# Mutations in a minibinder against CcmA

The target is the heme ABC exporter ATP-binding protein CcmA from Candidatus Paracaedibacteraceae.

Target sequence: MGDALISNPLLHINNLSVFRDDTPILIDLSLTIKSGDWVVIRGRNGCGKSTLLKTIVGLVQPTTGGISISDYAYLGHSNGLRDSMTVGQHLKFMANWFKEPLQSTPVDHLKDLYIHQLSAGLKRQLALSQFILCHRPLWIMDEPLDNLDTQSRDFFLSIMQNHIKKGGAILQTSHELIPMSGVKEFFLDQMK

Starting binder sequence: MDYYEKMKEVFEELKEDGSANPNNSGIGMAIIAKLDVDIDDLELLEELKEILKEIFEEYLEEQ

The predicted pose of the binder on its target:
Amino acid sequence: MGDALISNPLLHINNLSVFRDDTPILIDLSLTIKSGDWVVIRGRNGCGKSTLLKTIVGLVQPTTGGISISDYAYLGHSNGLRDSMTVGQHLKFMANWFKEPLQSTPVDHLKDLYIHQLSAGLKRQLALSQFILCHRPLWIMDEPLDNLDTQSRDFFLSIMQNHIKKGGAILQTSHELIPMSGVKEFFLDQMK
Amino acid sequence: MDYYEKMKEVFEELKEDGSANPNNSGIGMAIIAKLDVDIDDLELLEELKEILKEIFEEYLEEQ
């Protein structure tokens, strides 16, 4: 009960504020994520969801407050792919970059295709494959399931659920309800 | 070769869309393409990851 959360959270945000040119984007936010937590950031478009994720992963500097974070894997709104590489080269690179064994992914059958040949949905599936390969305890994702057909969406939801069952954690944004029990919502209220 | 300067160029290209995070494989892909590095050279990949962390820390300090 609670000891791992107190002693060893995967993410701890303490009174975080972010301003851009004196305009408040995020005001006095606190959030703690522990093993087994699946947290979905909710709010209207333009309320700072992507800014919060970027701040958590260090791409935006807090104006005030602090962030403590464990090892994580991150997928932003961009897929982080290079059109000149093949799917197979990308998968091999991810395994080597994370120092993990190459594992089966849903895009293995496309290994010989160049990334520029992929649809938006297939590019998203390839980008999501890092989470199968990375073995990081915290996954941070901006709208991870956008552009996926139903079958691919269900497959990655099952991967995400298994990650939680194994004691991992997820922080994500989503326009839609995540159909899993125990998902916690974090609402970004508009602050002035 | 001074990888730092070429990797800084890649970082600047990618930072706005979120791909410039060391925990995302996207920056590594850009590095491989820019530097013509063998993706199987694991020792070099580790060296490049350390340089990328240094660049990222400098970026954070400048913000």

Every structure and binding outcome here is a computed prediction, with no experimental measurement behind it.

## M29L

Does M29L, in the binder's second helix, leave the target bound more firmly than the starting design does?

No, about as firmly, by prediction. Neither design has a reliable placement on the target, so the contacts of the two hydrophobic side chains cannot be compared. The starting design remains the template, the best design so far, from which the next variant is made.

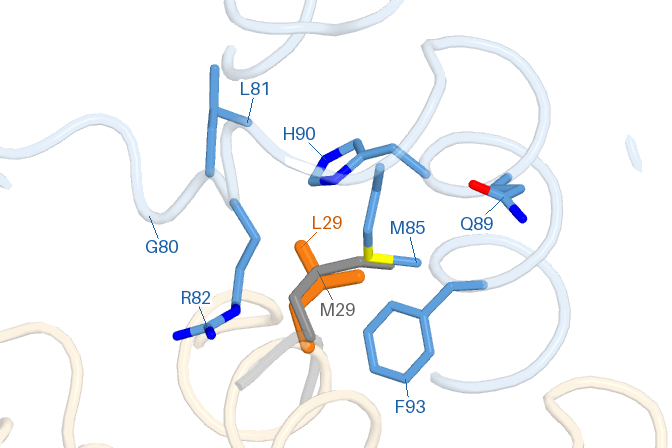
M29L near target R82, M85, H90 and F93, with the old side chain gray, the new one orange and target residues blue. Each close-up shows one of several predicted models, with close polar atoms joined by dashes; the text follows the consensus of the predictions, so the two can differ.

## N24W

Would you rate the binder loop mutation N24W as positive, negative or null for affinity?

Negative, the prediction says. A small polar amide becomes a bulky aromatic group, but with docking uncertain before and after, no particular contact can be blamed. The template keeps N24.

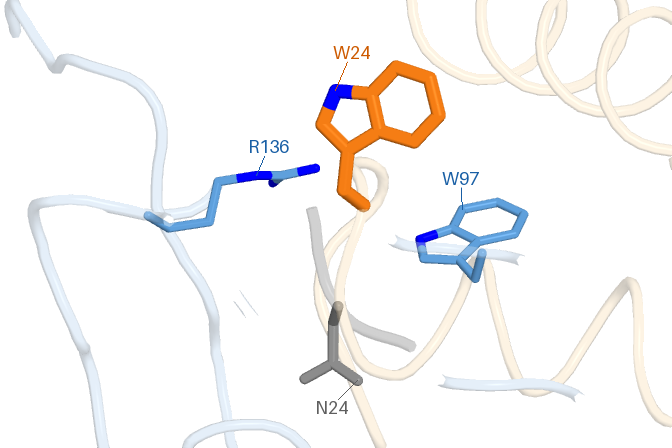
N24W with target W97 and R136, the old binder overlaid on the new pose.

## A30S

Briefly, what does A30S in the binder's second helix do to binding?

Little or nothing is predicted to change. Serine adds a hydroxyl, the binder still lacks a dependable position on the target, and the mutation is not kept.

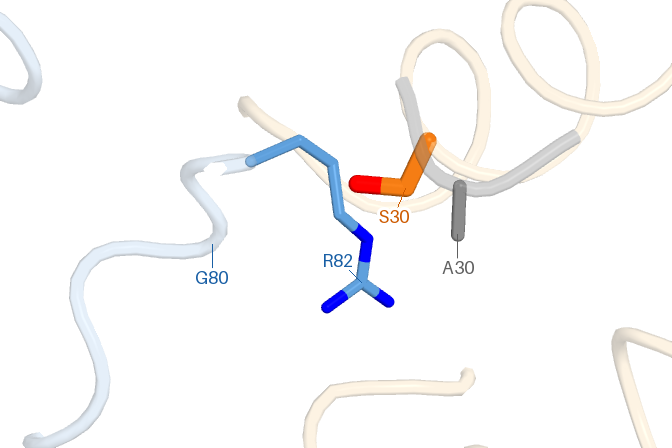
A30S beside target G80 and R82.

## G28S

Does G28S, also in the second helix, impair binding of this binder to the target?

No, predicted binding stays about the same. Serine restricts the backbone more than glycine does, but the way the proteins meet remains unresolved. The template is unchanged.

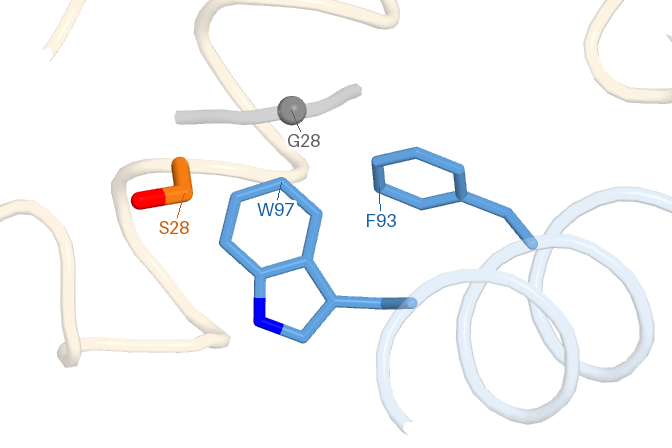
G28S with target F93 and W97.

## N21E

Can you tell how binding shifts, if at all, with the N21E variant of this binder?

It is predicted to shift downward. This loop position gains a negative charge, though neither model is certain enough to show why that would hurt. N21 stays.

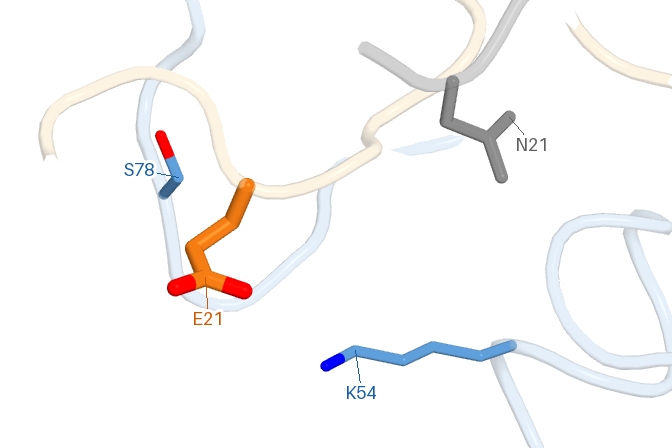
N21E with target K54 and S78, the old binder superimposed on the new pose.

## K49L

Do you think K49L, in the binder's third helix, gives a firmer hold on the target than the template has?

No, the predicted hold is weaker. Leucine gives up lysine's charge and hydrogen-bonding tip, but without a trustworthy complex the cause remains open. K49 is retained.

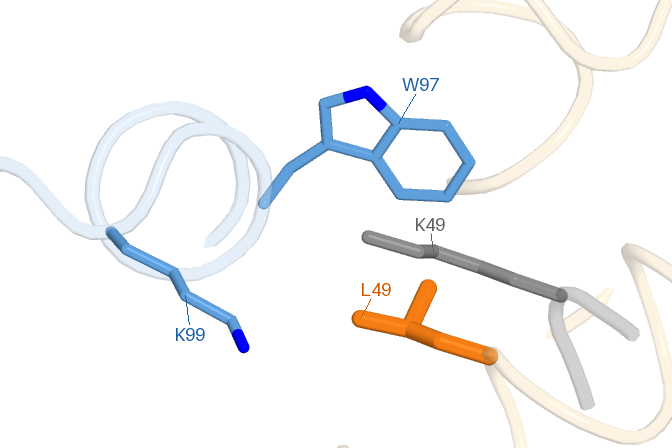
K49L near target W97 and K99.

## E46R

Is E46R, in the same binder helix, positive, negative or null for affinity?

Negative, as modelled. The mutation swaps a negative charge for a positive one. Neither design docks convincingly, so no specific interaction explains the loss, and the template keeps E46.

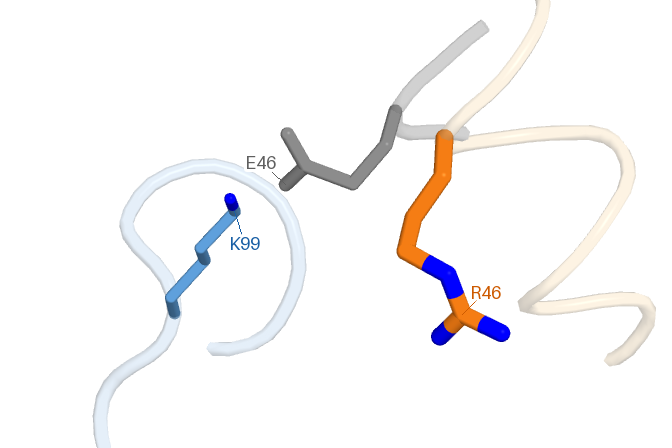
E46R beside target K99.

## A33E

In short, how does A33E in the binder's second helix affect binding?

It greatly improves predicted binding. With A33 the binder has no reliable placement, whereas with E33 it takes up a well-defined one. The glutamate lies against target R82, forms a salt bridge with it and hydrogen-bonds to target S84.

A carboxylate can pair with arginine and accept a bond from serine, neither of which alanine's methyl can do, so it plausibly anchors the helix. This variant becomes the template.

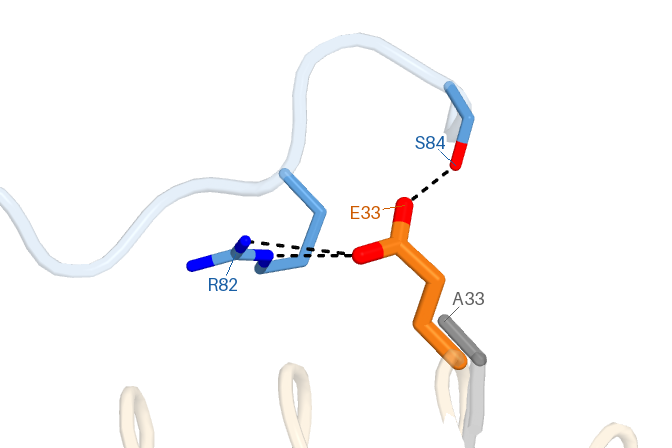
A33E with target R82 and S84.

## M29F

Does M29F in the binder's second helix impair binding?

Yes, predicted binding is severely impaired. Binder M29 rests against target R82, H90, F93 and M94. Phenylalanine keeps those partners and adds target M85, but binder S25 loses its hydrogen bond to target Q130, and binder A30 loses contact with target R82.

The rigid ring may crowd this site and displace the helix. The smaller leucine is neutral here, though on a template with uncertain docking. M29 stays.

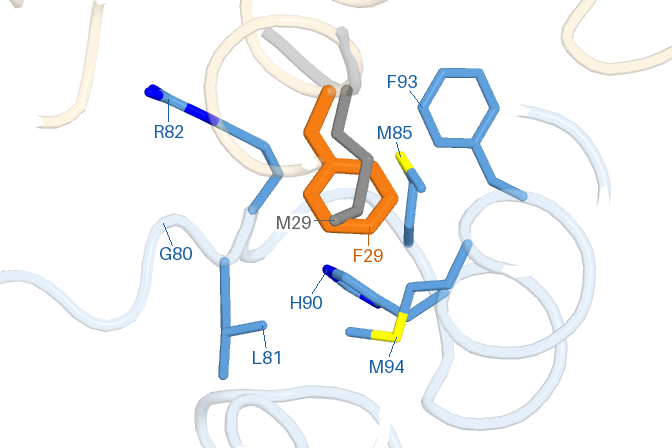
M29F among target R82, M85, H90, F93 and M94.

## L60K

Which way does binding move, if at all, with L60K in the binder's third helix?

Upward, according to the prediction. Leucine and lysine both sit against target G58, so the contacts do not explain the gain. One possibility is that lysine's hydrocarbon stem preserves the packing while its charged tip better suits the surrounding water. L60K joins A33E in the template.

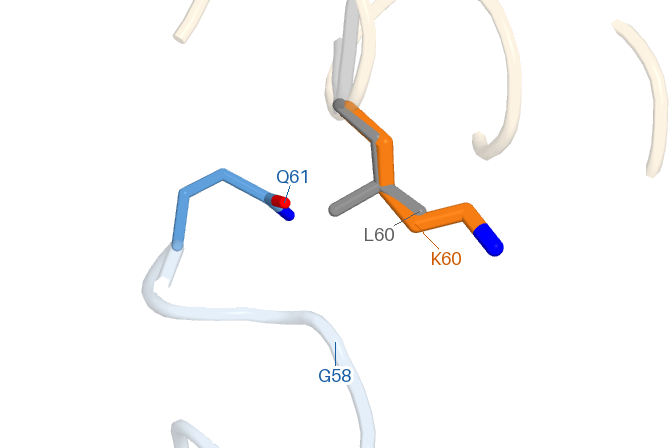
L60K near target G58 and Q61.

## S19L, A20G, I39K and F56H

Is the target held more firmly when the binder combines the loop mutations S19L, A20G and I39K with F56H in its third helix?

No, less firmly, by prediction. Binder S19 only grazes target S78, while L19 packs against S78 and G80. Binder position 20 barely reaches target L59 either way. Binder K39 keeps isoleucine's contact with target Q89 but trades target F93 for M85. Binder H56 keeps phenylalanine's contact with target G58 and hydrogen-bonds to the backbone of target V57 and G58, but leaves L59.

Elsewhere, binder F11, K15 and N21 gain contact with target L59, while binder D17, M29 and A30 lose target S78, M94 and R82, respectively. Lost hydrophobic packing may outweigh the new bonds, but no single mutation can be blamed. None is kept.

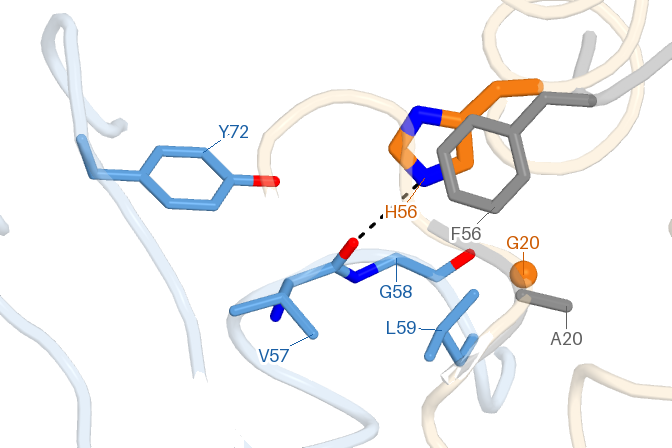
F56H and A20G with target V57, G58, L59 and Y72.

## Y4K

How would you rate Y4K, in the binder's first helix, for affinity: positive, negative or null?

Null, as far as the prediction can tell. Neither tyrosine nor lysine makes lasting contact with the target, which probably explains why such different side chains fare alike. The template keeps Y4.

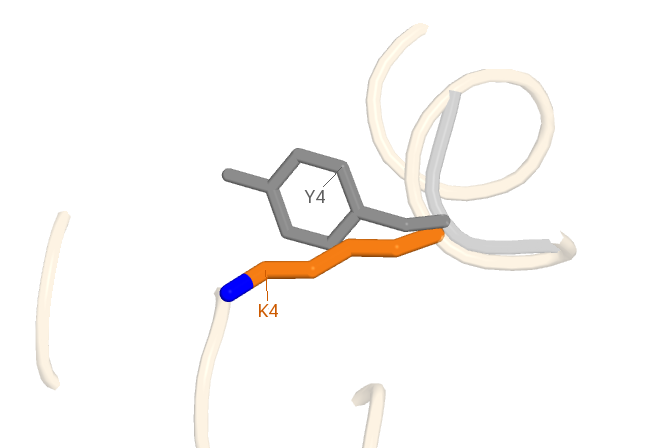
Y4K, with no target residue near enough to be drawn.

## S19T, S25F, I31V and I32V

Briefly, what happens to binding with S19T in a binder loop plus S25F, I31V and I32V in the second helix?

It is predicted to improve. Binder S25 touches target M94 and W97 and hydrogen-bonds to Q130. F25 gives up that bonding and nestles against target L81, F93, M94 and Q130, a largely hydrophobic patch that suits an aromatic ring. The other binder positions behave as before: 19 brushes target S78, 31 has no stable contact, and 32 leans on target F93.

Binder I39 gains contact with target K92. Binder P22 loses its backbone hydrogen bond to target W97, and binder M29 and L45 lose their packing with target M94 and N96, respectively. F25 is a tempting explanation, but no variant isolates it. All four mutations enter the template.

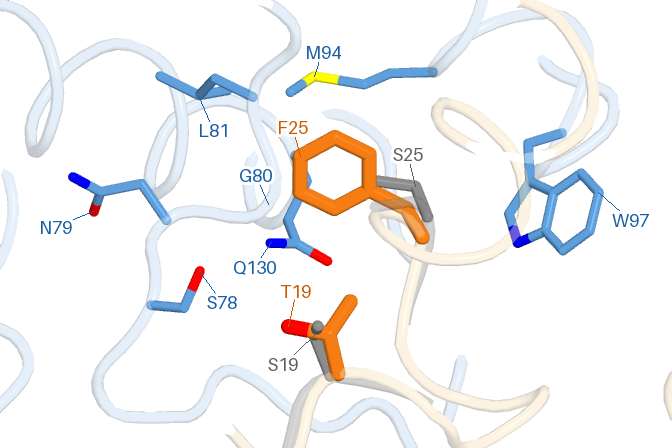
S25F and S19T with target S78, L81, M94, W97 and Q130.

## N24H, F25Q, L45S and F56M

Do the binder mutations N24H in a loop, F25Q in the second helix, and L45S and F56M in the third together impair binding?

Yes, predicted binding falls sharply, and the binder no longer has a reliable placement. In the template, N24 touches target Y74 and hydrogen-bonds to its backbone, F25 occupies the hydrophobic patch, L45 skims target F93, N96 and W97, and F56 covers target G58 and L59.

Removing both phenylalanine rings while altering a hydrogen-bonding residue may take away too much support, though the individual effects cannot be separated. The template stands.

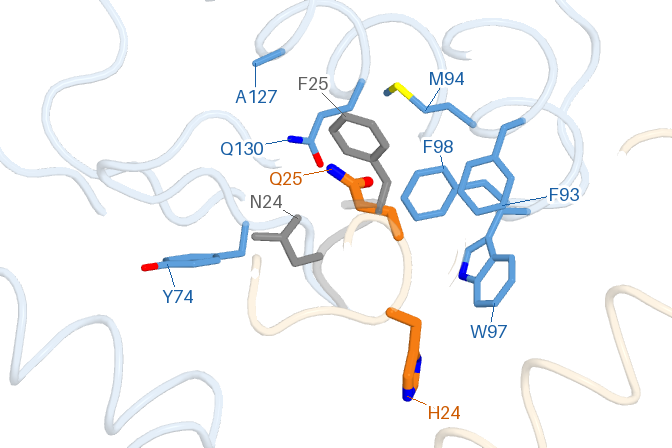
F25Q and N24H with target Y74, F93, M94, W97 and Q130.

## A20W

Could you say how binding shifts, if at all, with the binder loop mutation A20W?

It shifts far downward in the prediction. Tryptophan, like alanine, makes only glancing contact with target L59, and binder I39 loses its packing against target Q89. These small changes hardly explain so large a drop, although the loop may struggle to accommodate the bulk. A20 stays.

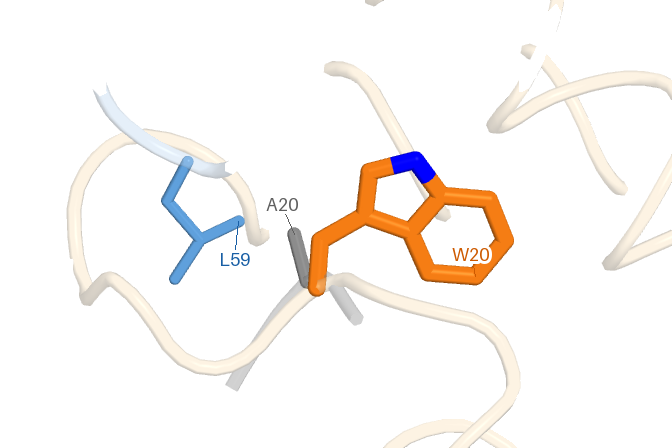
A20W beside target L59.

## L42Y

Does L42Y, in the binder's third helix, leave the target bound more firmly than the template does?

No, the modelled binding is weaker. Both side chains rest on target N96. Binder F25 gains contact with target W97, but binder I39 loses its packing against target K92 and its backbone hydrogen bond to target N96. The larger tyrosine may nudge that neighbouring binder loop out of place. L42 is retained.

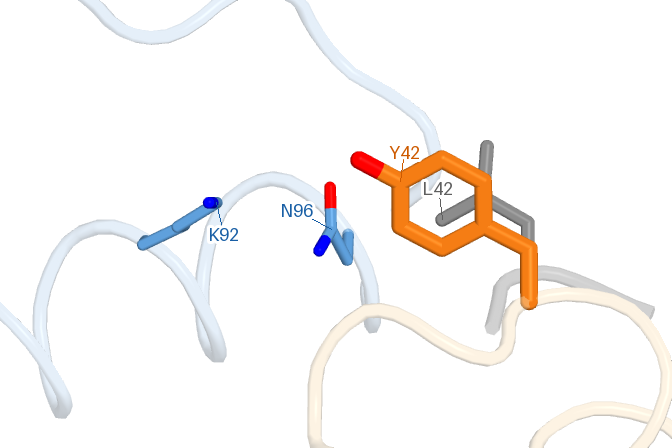
L42Y near target K92 and N96.

## Q63R

Would you call Q63R, at the binder's C-terminus, positive, negative or null for affinity?

Null, by prediction. Arginine keeps glutamine's contact with target Q61 and adds a hydrogen bond to the backbone of target G58. Meanwhile, binder N23 trades a hydrogen bond with target Y72 for one with D71, binder F25 exchanges target L81 for H90 and W97, and binder I39 loses target Q89.

The gains and losses may cancel, or a bond from a mobile chain end may be worth little. The template keeps Q63.

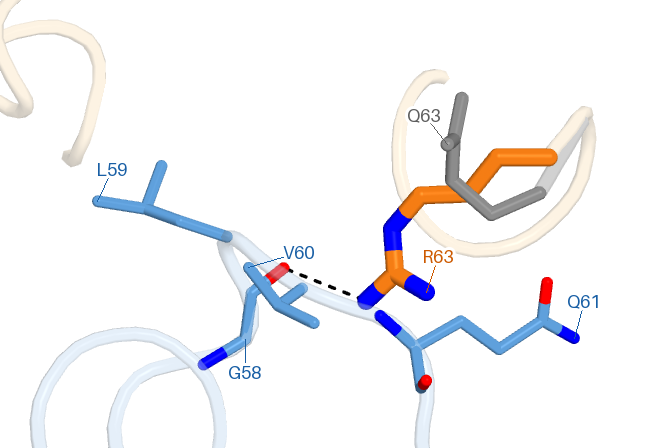
Q63R with target G58, L59, V60 and Q61.

## D40S

What does the binder loop mutation D40S do to binding?

It has no clear predicted effect. Binder D40 forms a salt bridge with target K92, whereas serine only brushes target N96. Binder F25 leaves target L81 and gains H90, W97 and F98, binder N23 loses a hydrogen bond to target Y72, and binder I39 loses target Q89.

The salt bridge seems dispensable, perhaps because water competes for it or the new aromatic contacts compensate. The template is unchanged.

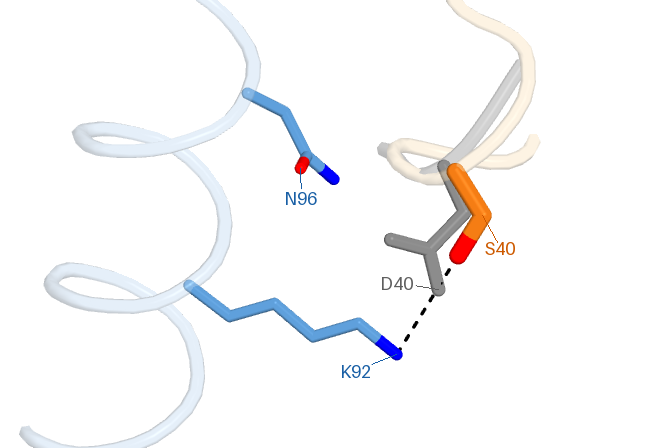
D40S near target K92 and N96.

## What this target wants from a binder

The best design carries S19T, S25F, I31V, I32V, A33E and L60K. It is predicted to bind far better than the starting design, with a confidently modelled interface.

Final binder sequence: MDYYEKMKEVFEELKEDGTANPNNFGIGMAVVEKLDVDIDDLELLEELKEILKEIFEEYKEEQ

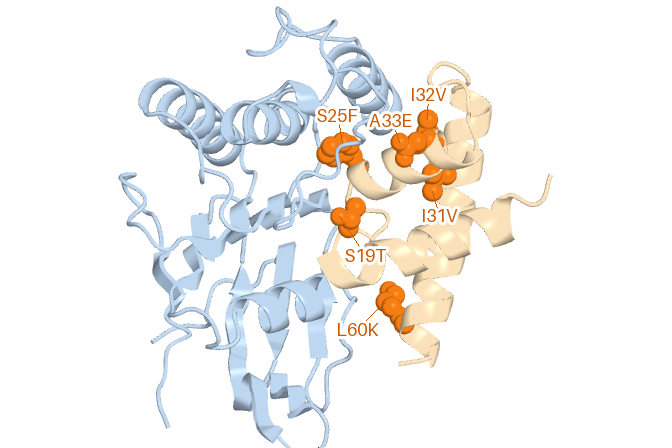
The whole final complex, with the target pale blue, the binder pale orange and side chains that differ from the start as orange spheres.

The predictions most clearly favor glutamate at binder position 33, facing target R82 and S84. Along the same helix they favor hydrophobic side chains around target F93: an aromatic F25, a flexible M29 and a compact V32. The evidence for F25 and V32 comes only from combined mutations.

In the preceding binder loop, the models favor small polar residues, with N21, N23 and N24 hydrogen-bonding along target V57, Y72 and Y74. In the third helix, binder E46 pairs with target K99, and binder K49 bonds to the backbone of target W97. These contacts may explain the predicted losses with N21E, N24W, E46R and K49L, although those variants come from a template with uncertain docking.

The predictions also favor keeping the binder's aliphatic I39 and L42 near target N96, its aromatic F56 and Y59 against target L59, and lysine at binder position 60 beside target G58. Binder positions 4, 40 and 63 tolerate the mutations tried, without benefit.

They argue against large rings at binder positions 20, 24, 29 and 42, and against the tested combinations that remove F56, with or without F25. An added contact does not ensure better predicted binding, especially when interactions elsewhere are lost along the way.